A nanobody against a bacterial nucleotidyl transferase domain

The target is a bacterial protein containing a polymerase nucleotidyl transferase domain, and the binder is a nanobody (VHH).

Target sequence: MAVKTLHTKDEILKLLEENREQIKEFGVSKLGLFGSYAKNEQTEESDMDFLVLFDEGQKNYDNLFHTAEYLESLFGCEVDVLTDKSISSWLKPYIDEHIVYVEFND

Starting nanobody: EVQLVESGGGLVQPGGSLRLSCAASDYTFSRYYAGWYRQAPGKGREFVAAISGDGSPGYADSVKGRFTISRDNSKNTVYLQMNSLRAEDTAVYYCAAQEKPSSDETYWGQGTQVTVSS

Predicted structure:
């Protein structure tokens, strides 16, 4: 069983910036990193969590699926990808407190 | 199915402290997001604090610096330490939990009354 690499917040943000052109191809306008990875509090048990925002007309299952698949490949770990509508309302304030966004608009 | 039981509420003077507990019936609780909402008479439920399964806490602005959320996964319990209590903290405090941020199923406790009065 391979040891899971624990990416830091800065490493994650840097990799997202370095790969922005591929991420933009899925219609992604913005990615929000949240949870323990966004606070550098991650452990081997932590999920890597993203909120995805799409350009107008680009929000669909294929783009969401390919974004999640790409991010899992990029970071070598399981990634949870959420849309604004999929976030549980009672947890939204918790997420909003610490979420860190990367914008892909030029 | 997760059952949540709150305790630790009561009557306290302004400036005082209380510690709330939320005990869960399910051993998988250690993987859940857990937190506290409160509801004052005539108002909607208000976010107070939440903590991830791996112990990463977050707070509403109105309680930062006064309240501390923590968890003891060996006891399947989440705590809310409330210091420097004010009259506006008077409410029924509800424990909540769910496994993932996108889960459709949120579990709620029955609530415990906190009253801050001179």
């Amino acid at each position: 069983m391979a040891v899971k690499t624990l990416h830091t917040k800065d490493e994650i943000l840097k990799l997202l910036e370095e790969n922005r052109e591929q991420i933009k191809e899925f219609g992604v306008s913005k990615l929000g990193l949240f949870g323990s990875y966004a606070k550098n509090e991650q452990t081997e048990e932590s999920d890597m969590d993203f909120l995805v925002l799409f350009d107008e007309g680009q929000k669909n299952y294929d783009n969401l699926f390919h974004t999640a698949e790409y991010l899992e490949s990029l970071f070598g770990c399981e990634v949870d990808v959420l849309t604004d509508k999929s976030i549980s309302s009672w947890l939204k304030p918790y997420i909003d407190e610490h979420i860190v966004y990367v914008e892909f608009n030029d | 199915e997760v059952q949540l039981v709150e305790s630790g509420g009561g009557l306290v003077q302004p400036g005082g402290s209380l510690r709330l507990s939320c005990a869960a019936s399910d051993y998988t609780f250690s993987r859940y997001y857990a937190g506290w909402y409160r509801q004052a008479p005539g108002k909607g439920r208000e976010f107070v604090a939440a903590i991830s399964g791996d112990g990463s806490p977050g707070y509403a602005d109105s309680v930062k610096g006064r309240f501390t959320i923590s968890r003891d996964n060996s006891k399947n319990t989440v705590y809310l330490q409330m210091n420097s209590l004010r009259a506006e903290d008077t409410a029924v405090y509800y424990c909540a939990a769910q496994e993932k941020p996108s889960s459709d199923e949120t579990y709620w406790g029955q609530g415990t009354q906190v009253t801050v009065s001179s």

The site has two main parts: the target's largely helical stretch from S86 to E97, which includes W90, L91 and Y94, and its mostly polar stretch from S36 to S46. Target F34 and L82 lie alongside. Residues are numbered sequentially along each chain, without an antibody numbering scheme.

Every structure and outcome here is computed, and nothing rests on a binding measurement. Each candidate changes the nanobody and is compared with the baseline, the best design up to that point.

1. What do A50T+S56A do in CDR2? Result: The candidate is predicted to bind worse. Binder T50 still rests against target Y94, but A56 lacks the hydroxyl with which serine hydrogen-bonded to target K39 and E41. Binder Q98 and T106 also lose their hydrogen bonds to target W90. These losses may explain the decline, though neither change is tested alone.

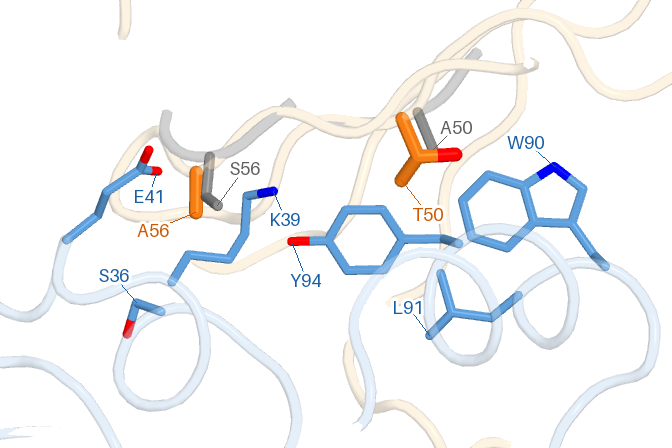
S56A and A50T near target S36, K39, E41 and Y94, with old side chains gray, new ones orange and target residues blue. Only one of the repeated predictions is pictured each time, with dashes for its possible hydrogen bonds; only those that persist from model to model count as bonds in the text.

2. How does P57Y fare in CDR2? Result: By the model, it is less likely to bind. Position 57 keeps its backbone hydrogen bond to target K39, and the tyrosine ring finds no partner. Next door, binder S56 loses hydrogen bonds to target K39 and Y94, suggesting that proline helps hold the loop in shape.

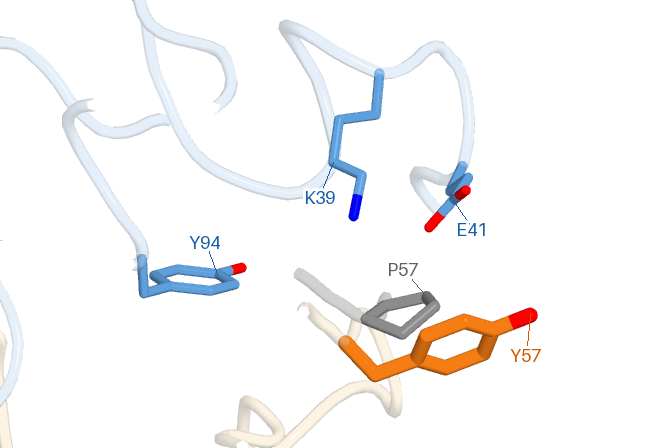
P57Y with target K39, E41 and Y94.

3. What follows from S52M in CDR2? Result: Predicted binding is far worse. Binder S52 only grazes target Y94, and with methionine the model cannot place the nanobody reliably. There may be too little room for a long side chain.

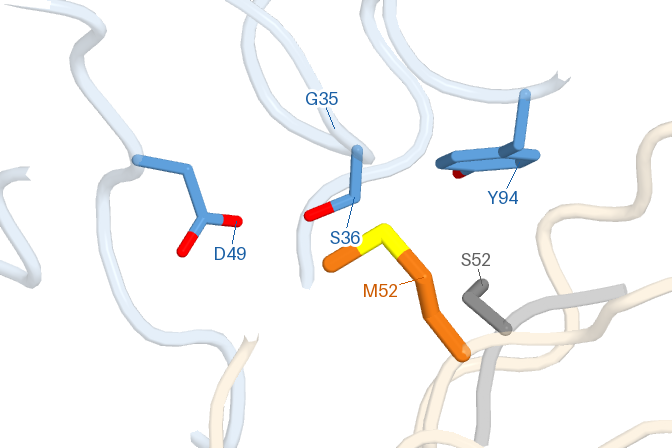
S52M with target G35, S36, D49 and Y94.

4. What about S52N+S102H, in CDR2 and CDR3? Result: The candidate is predicted to bind about as well as the baseline. Binder N52 brushes target Y94 as serine did, so a compact polar residue seems tolerable here. Binder H102 gives up serine's contact with target S86 and makes no lasting replacement.

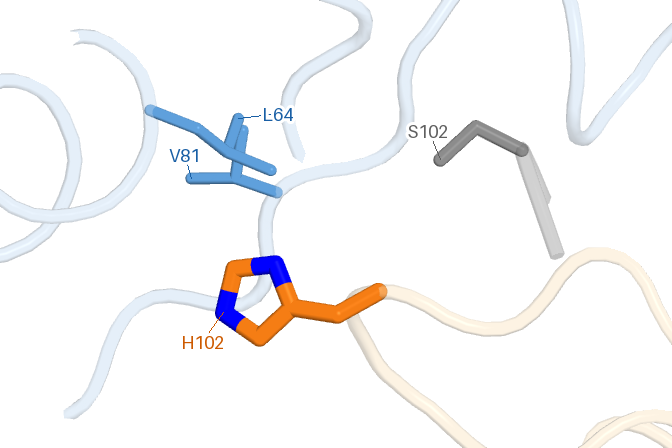
S102H with target L64 and V81, the old binder overlaid on the new pose.

5. How do S56H+P101L, in CDR2 and CDR3, compare? Result: The modelled chance of binding is about the same. The nanobody shifts, and its H56 hydrogen-bonds to target E41 and Y94. Binder L101 meets target L64, abandoning proline's contacts with target F34, L82 and S88, while binder Y33 moves against target F34 and L82. Binder D54 trades bonds to target S36 and S46 for one to the target's D47 backbone. Gains and losses may cancel.

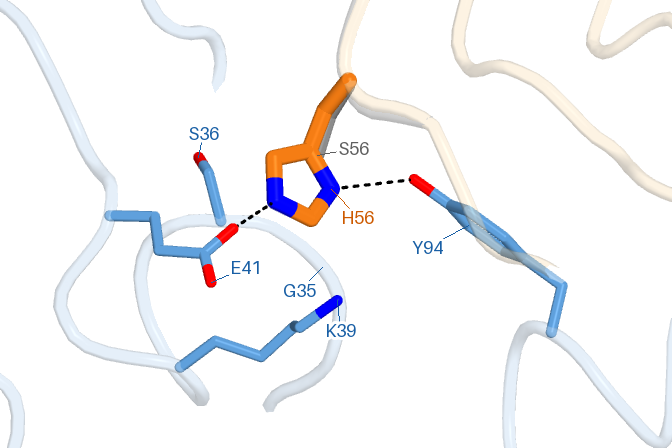
S56H with target G35, S36, K39, E41 and Y94, the old binder overlaid on the new pose.

6. What does T106L do in CDR3? Result: Predicted binding is essentially unchanged. Leucine lies against target W90 as threonine did, but cannot hydrogen-bond to it. That bond appears dispensable.

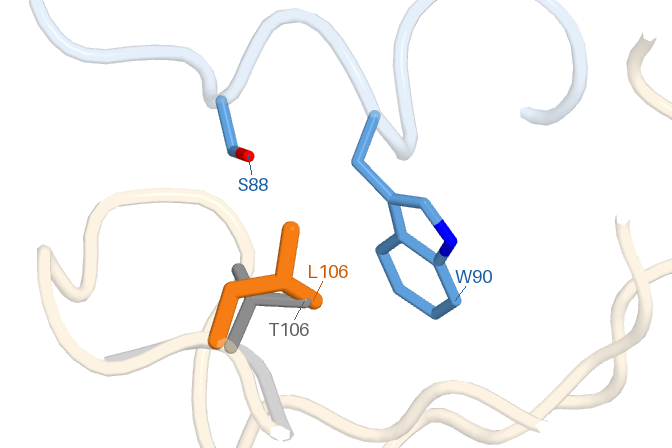
T106L with target S88 and W90.

7. What is the effect of S102D in CDR3? Result: The candidate is predicted to bind better and becomes the baseline. Aspartate keeps the contact with target S86 and also reaches target L82, while binder P101 gains another backbone hydrogen bond to target S88. No salt bridge appears, so the benefit may come from a better-seated loop.

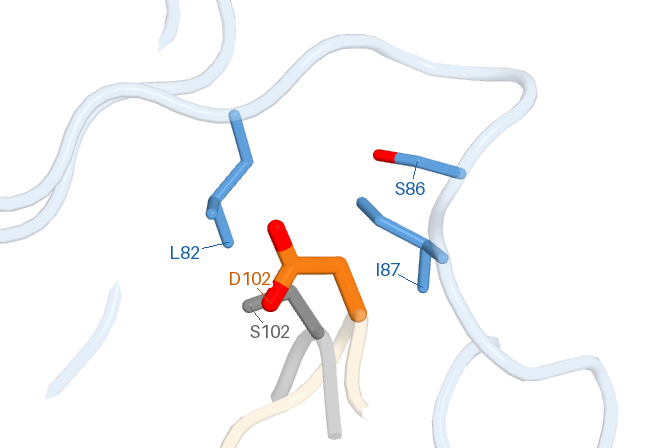
S102D with target L82, S86 and I87.

8. How does P57F fare in CDR2? Result: The model rates it less likely to bind. The backbone bond to target K39 survives, and the contacts do not explain the decline. Since tyrosine also fared worse, proline's constraint on the backbone may be worth more than an aromatic ring.

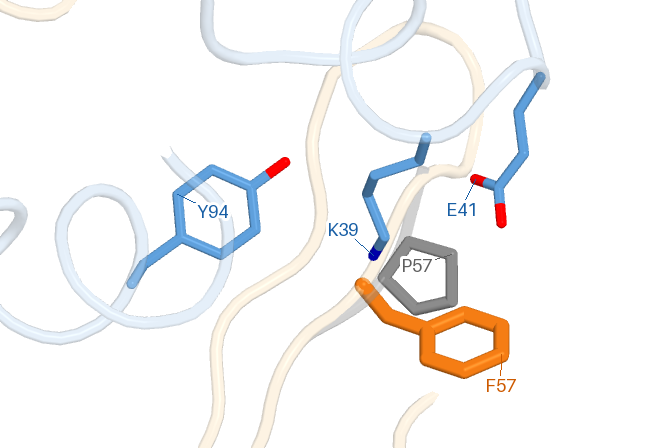
P57F with target K39, E41 and Y94.

9. What comes of A96P, at the start of CDR3? Result: This candidate is more likely to bind, by the model, and the new baseline carries A96P+S102D. Proline sits against target W90 as alanine did. Binder Y33 now touches that tryptophan too, while binder W108 no longer does. Proline may fit the indole ring better or stiffen the base of the loop.

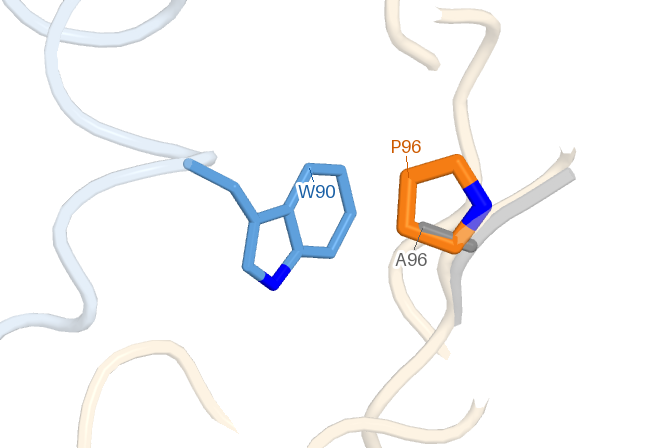
A96P with target W90.

10. What does P101W do in CDR3? Result: It is predicted to bind worse. The nanobody shifts, and its tryptophan lands on target L64, F65 and V81, losing proline's packing on target F34 and L82 and the backbone bonds to target S88. Binder Y33 takes over that packing, while CDR2 loses hydrogen bonds to target S36, E41 and S46. The large ring apparently cannot fit where proline sat in this baseline.

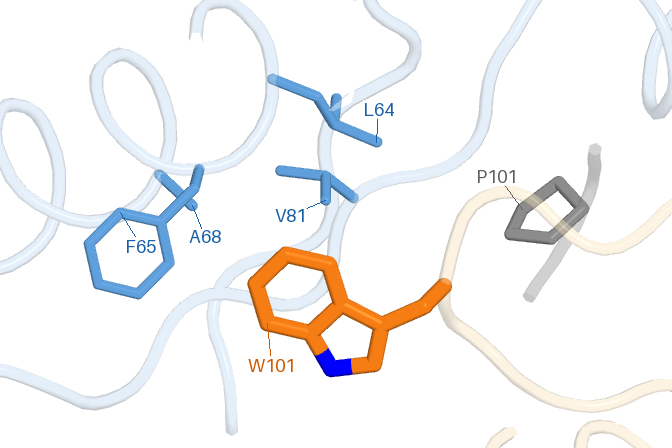
P101W with target L64, F65, A68 and V81, the old binder overlaid on the new pose.

11. And P101N, at the same position? Result: The prediction is for worse binding. Asparagine holds no stable contact with the target. Binder Y33 again moves onto target F34 and L82, and CDR2 loses the same hydrogen bonds. A small polar side chain seems a poor match for this hydrophobic patch.

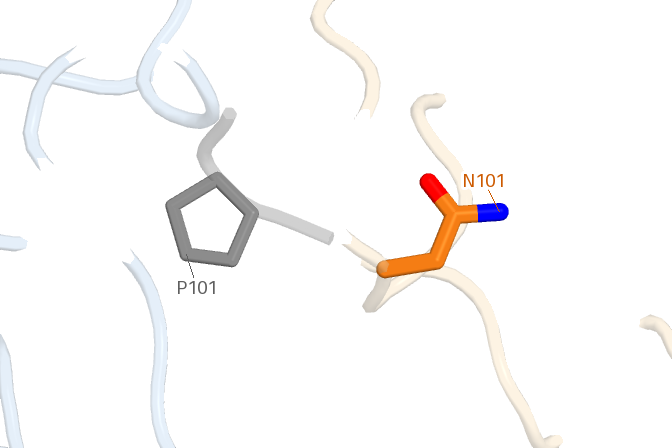
P101N with the old binder overlaid on the new pose and no target residue near enough to draw.

12. How does T106E compare in CDR3? Result: The candidate is about as likely to bind as the baseline, by the model. Glutamate stays against target W90 without threonine's hydrogen bond. Binder W108 regains contact with that tryptophan, and binder P101 touches target L91. With leucine also neutral, position 106 looks permissive.

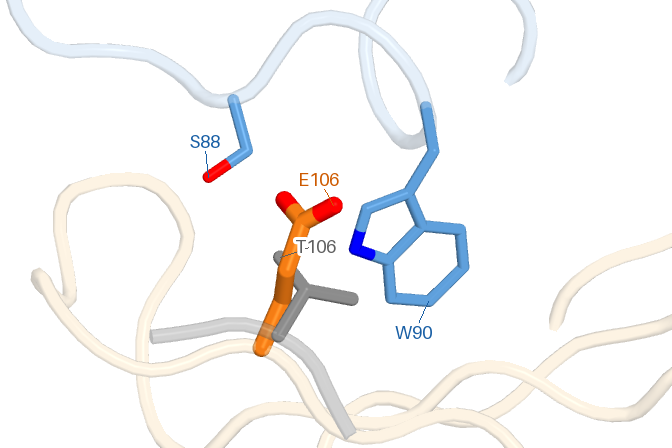
T106E with target S88 and W90.

13. What do Y33I+P101W do, in CDR1 and CDR3? Result: The pair is predicted to bind better and joins A96P+S102D in the baseline. Binder Y33 touched target W90, L91 and Y94, whereas I33 touches only L91. Binder W101 now nestles among target F34, L82, L91, Y94 and I95, hydrogen-bonds to target D49 and preserves the backbone bonds to target S88. Because P101W alone fared worse on the same baseline, the smaller isoleucine probably makes room for the indole. Y33I is not tested alone.

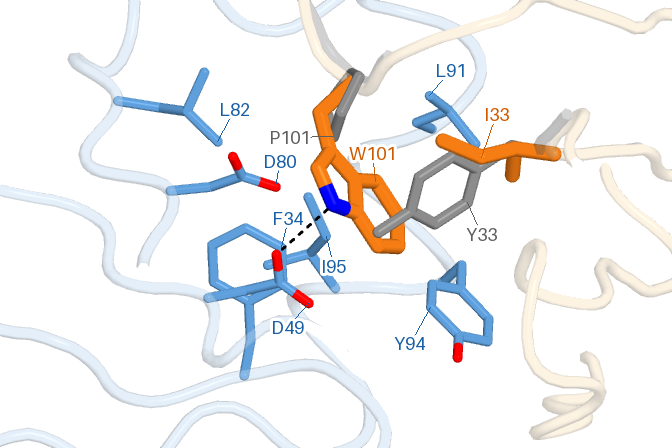
P101W and Y33I with target F34, D49, L82, L91, Y94 and I95.

14. What follows from G58N in CDR2? Result: The model makes binding far less likely. Binder G58 only skims target K39, Y94 and E97, yet asparagine leaves the complex with no reliable arrangement. Glycine may permit a close approach or a backbone shape that other residues resist.

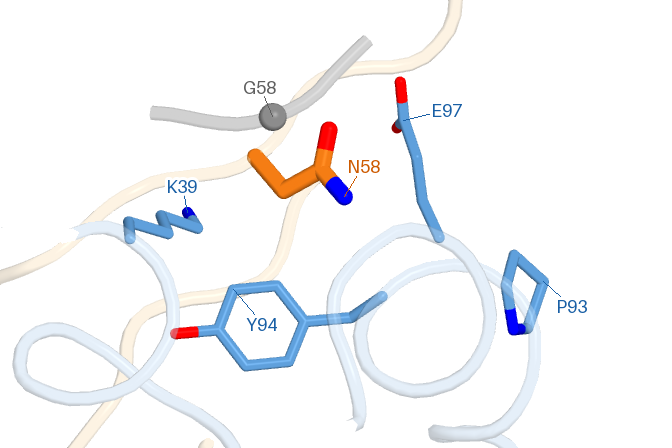
G58N with target K39, P93, Y94 and E97.

15. How does S56W fare in CDR2? Result: The candidate is predicted to bind far worse. Tryptophan lies against target K39, E41, Y94 and H98, but serine's hydrogen bonds to K39 and E41 vanish, as does the backbone bond from binder P57 to target K39. Added bulk seems a poor substitute for polar pairing, some of which histidine kept in candidate 5.

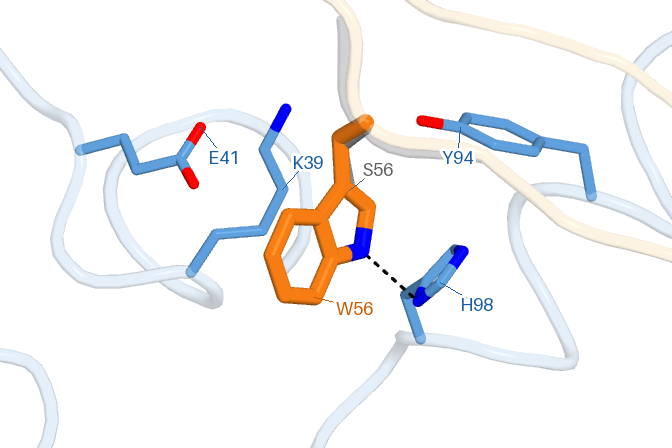
S56W with target K39, E41, Y94 and H98, the old binder overlaid on the new pose.

16. What does G58Y do in CDR2? Result: Predicted binding falls far below the baseline. In place of glycine's light contact with the target, the model finds no dependable way to seat the nanobody. That two such different side chains fare alike suggests a need for glycine.

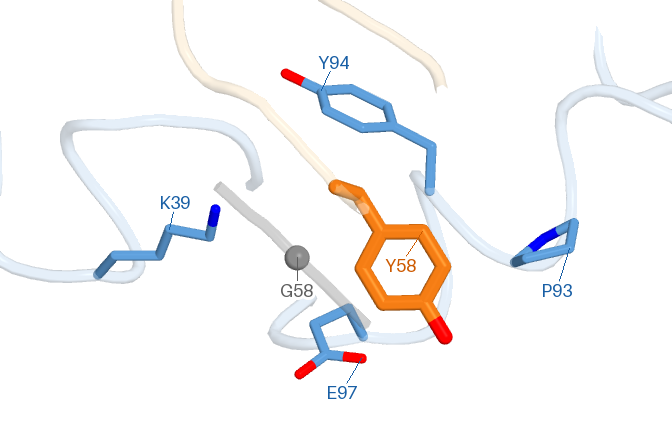
G58Y with target K39, P93, Y94 and E97.

The best design is candidate 13, carrying Y33I+A96P+P101W+S102D. It is predicted to bind far better than the starting nanobody, with a confidently modelled interface.

Final nanobody: EVQLVESGGGLVQPGGSLRLSCAASDYTFSRYIAGWYRQAPGKGREFVAAISGDGSPGYADSVKGRFTISRDNSKNTVYLQMNSLRAEDTAVYYCPAQEKWDSDETYWGQGTQVTVSS

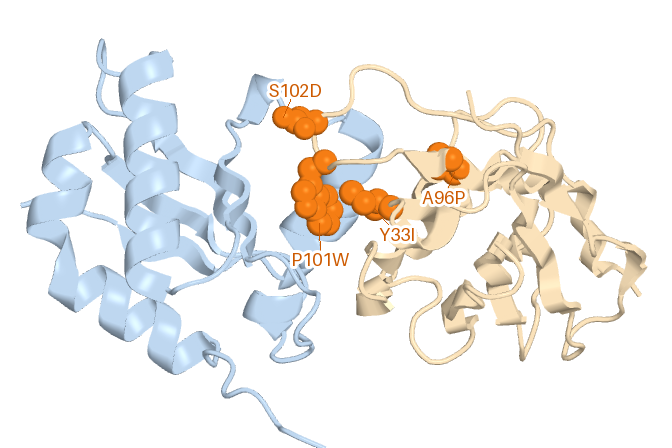
The final complex, with the target pale blue, the binder pale orange and side chains that differ from the start as orange spheres.

The predictions favor a binder that fills the hydrophobic pocket lined by target F34, L82, L91, Y94 and I95 while bonding to target D49. Tryptophan at binder position 101 does this when paired with isoleucine at 33. They also favor aspartate at binder 102, beside the loop's backbone bonds to target S88, and proline at binder 96 against target W90. Binder Y37 and Q98 also hold that tryptophan, while binder F47 covers target P93 and Y94, and binder Y59 and K64 engage target E97, though these positions are never varied. Binder position 106 accepts threonine, leucine or glutamate.

Toward target S36, K39, E41 and S46, the predictions favor a compact, hydrogen-bonding CDR2 that keeps S52, D54, S56, P57 and G58. The binder choices to avoid are methionine at 52, tryptophan at 56, aromatic rings at 57, asparagine or tyrosine at 58, and asparagine or tryptophan at 101 while tyrosine remains at 33.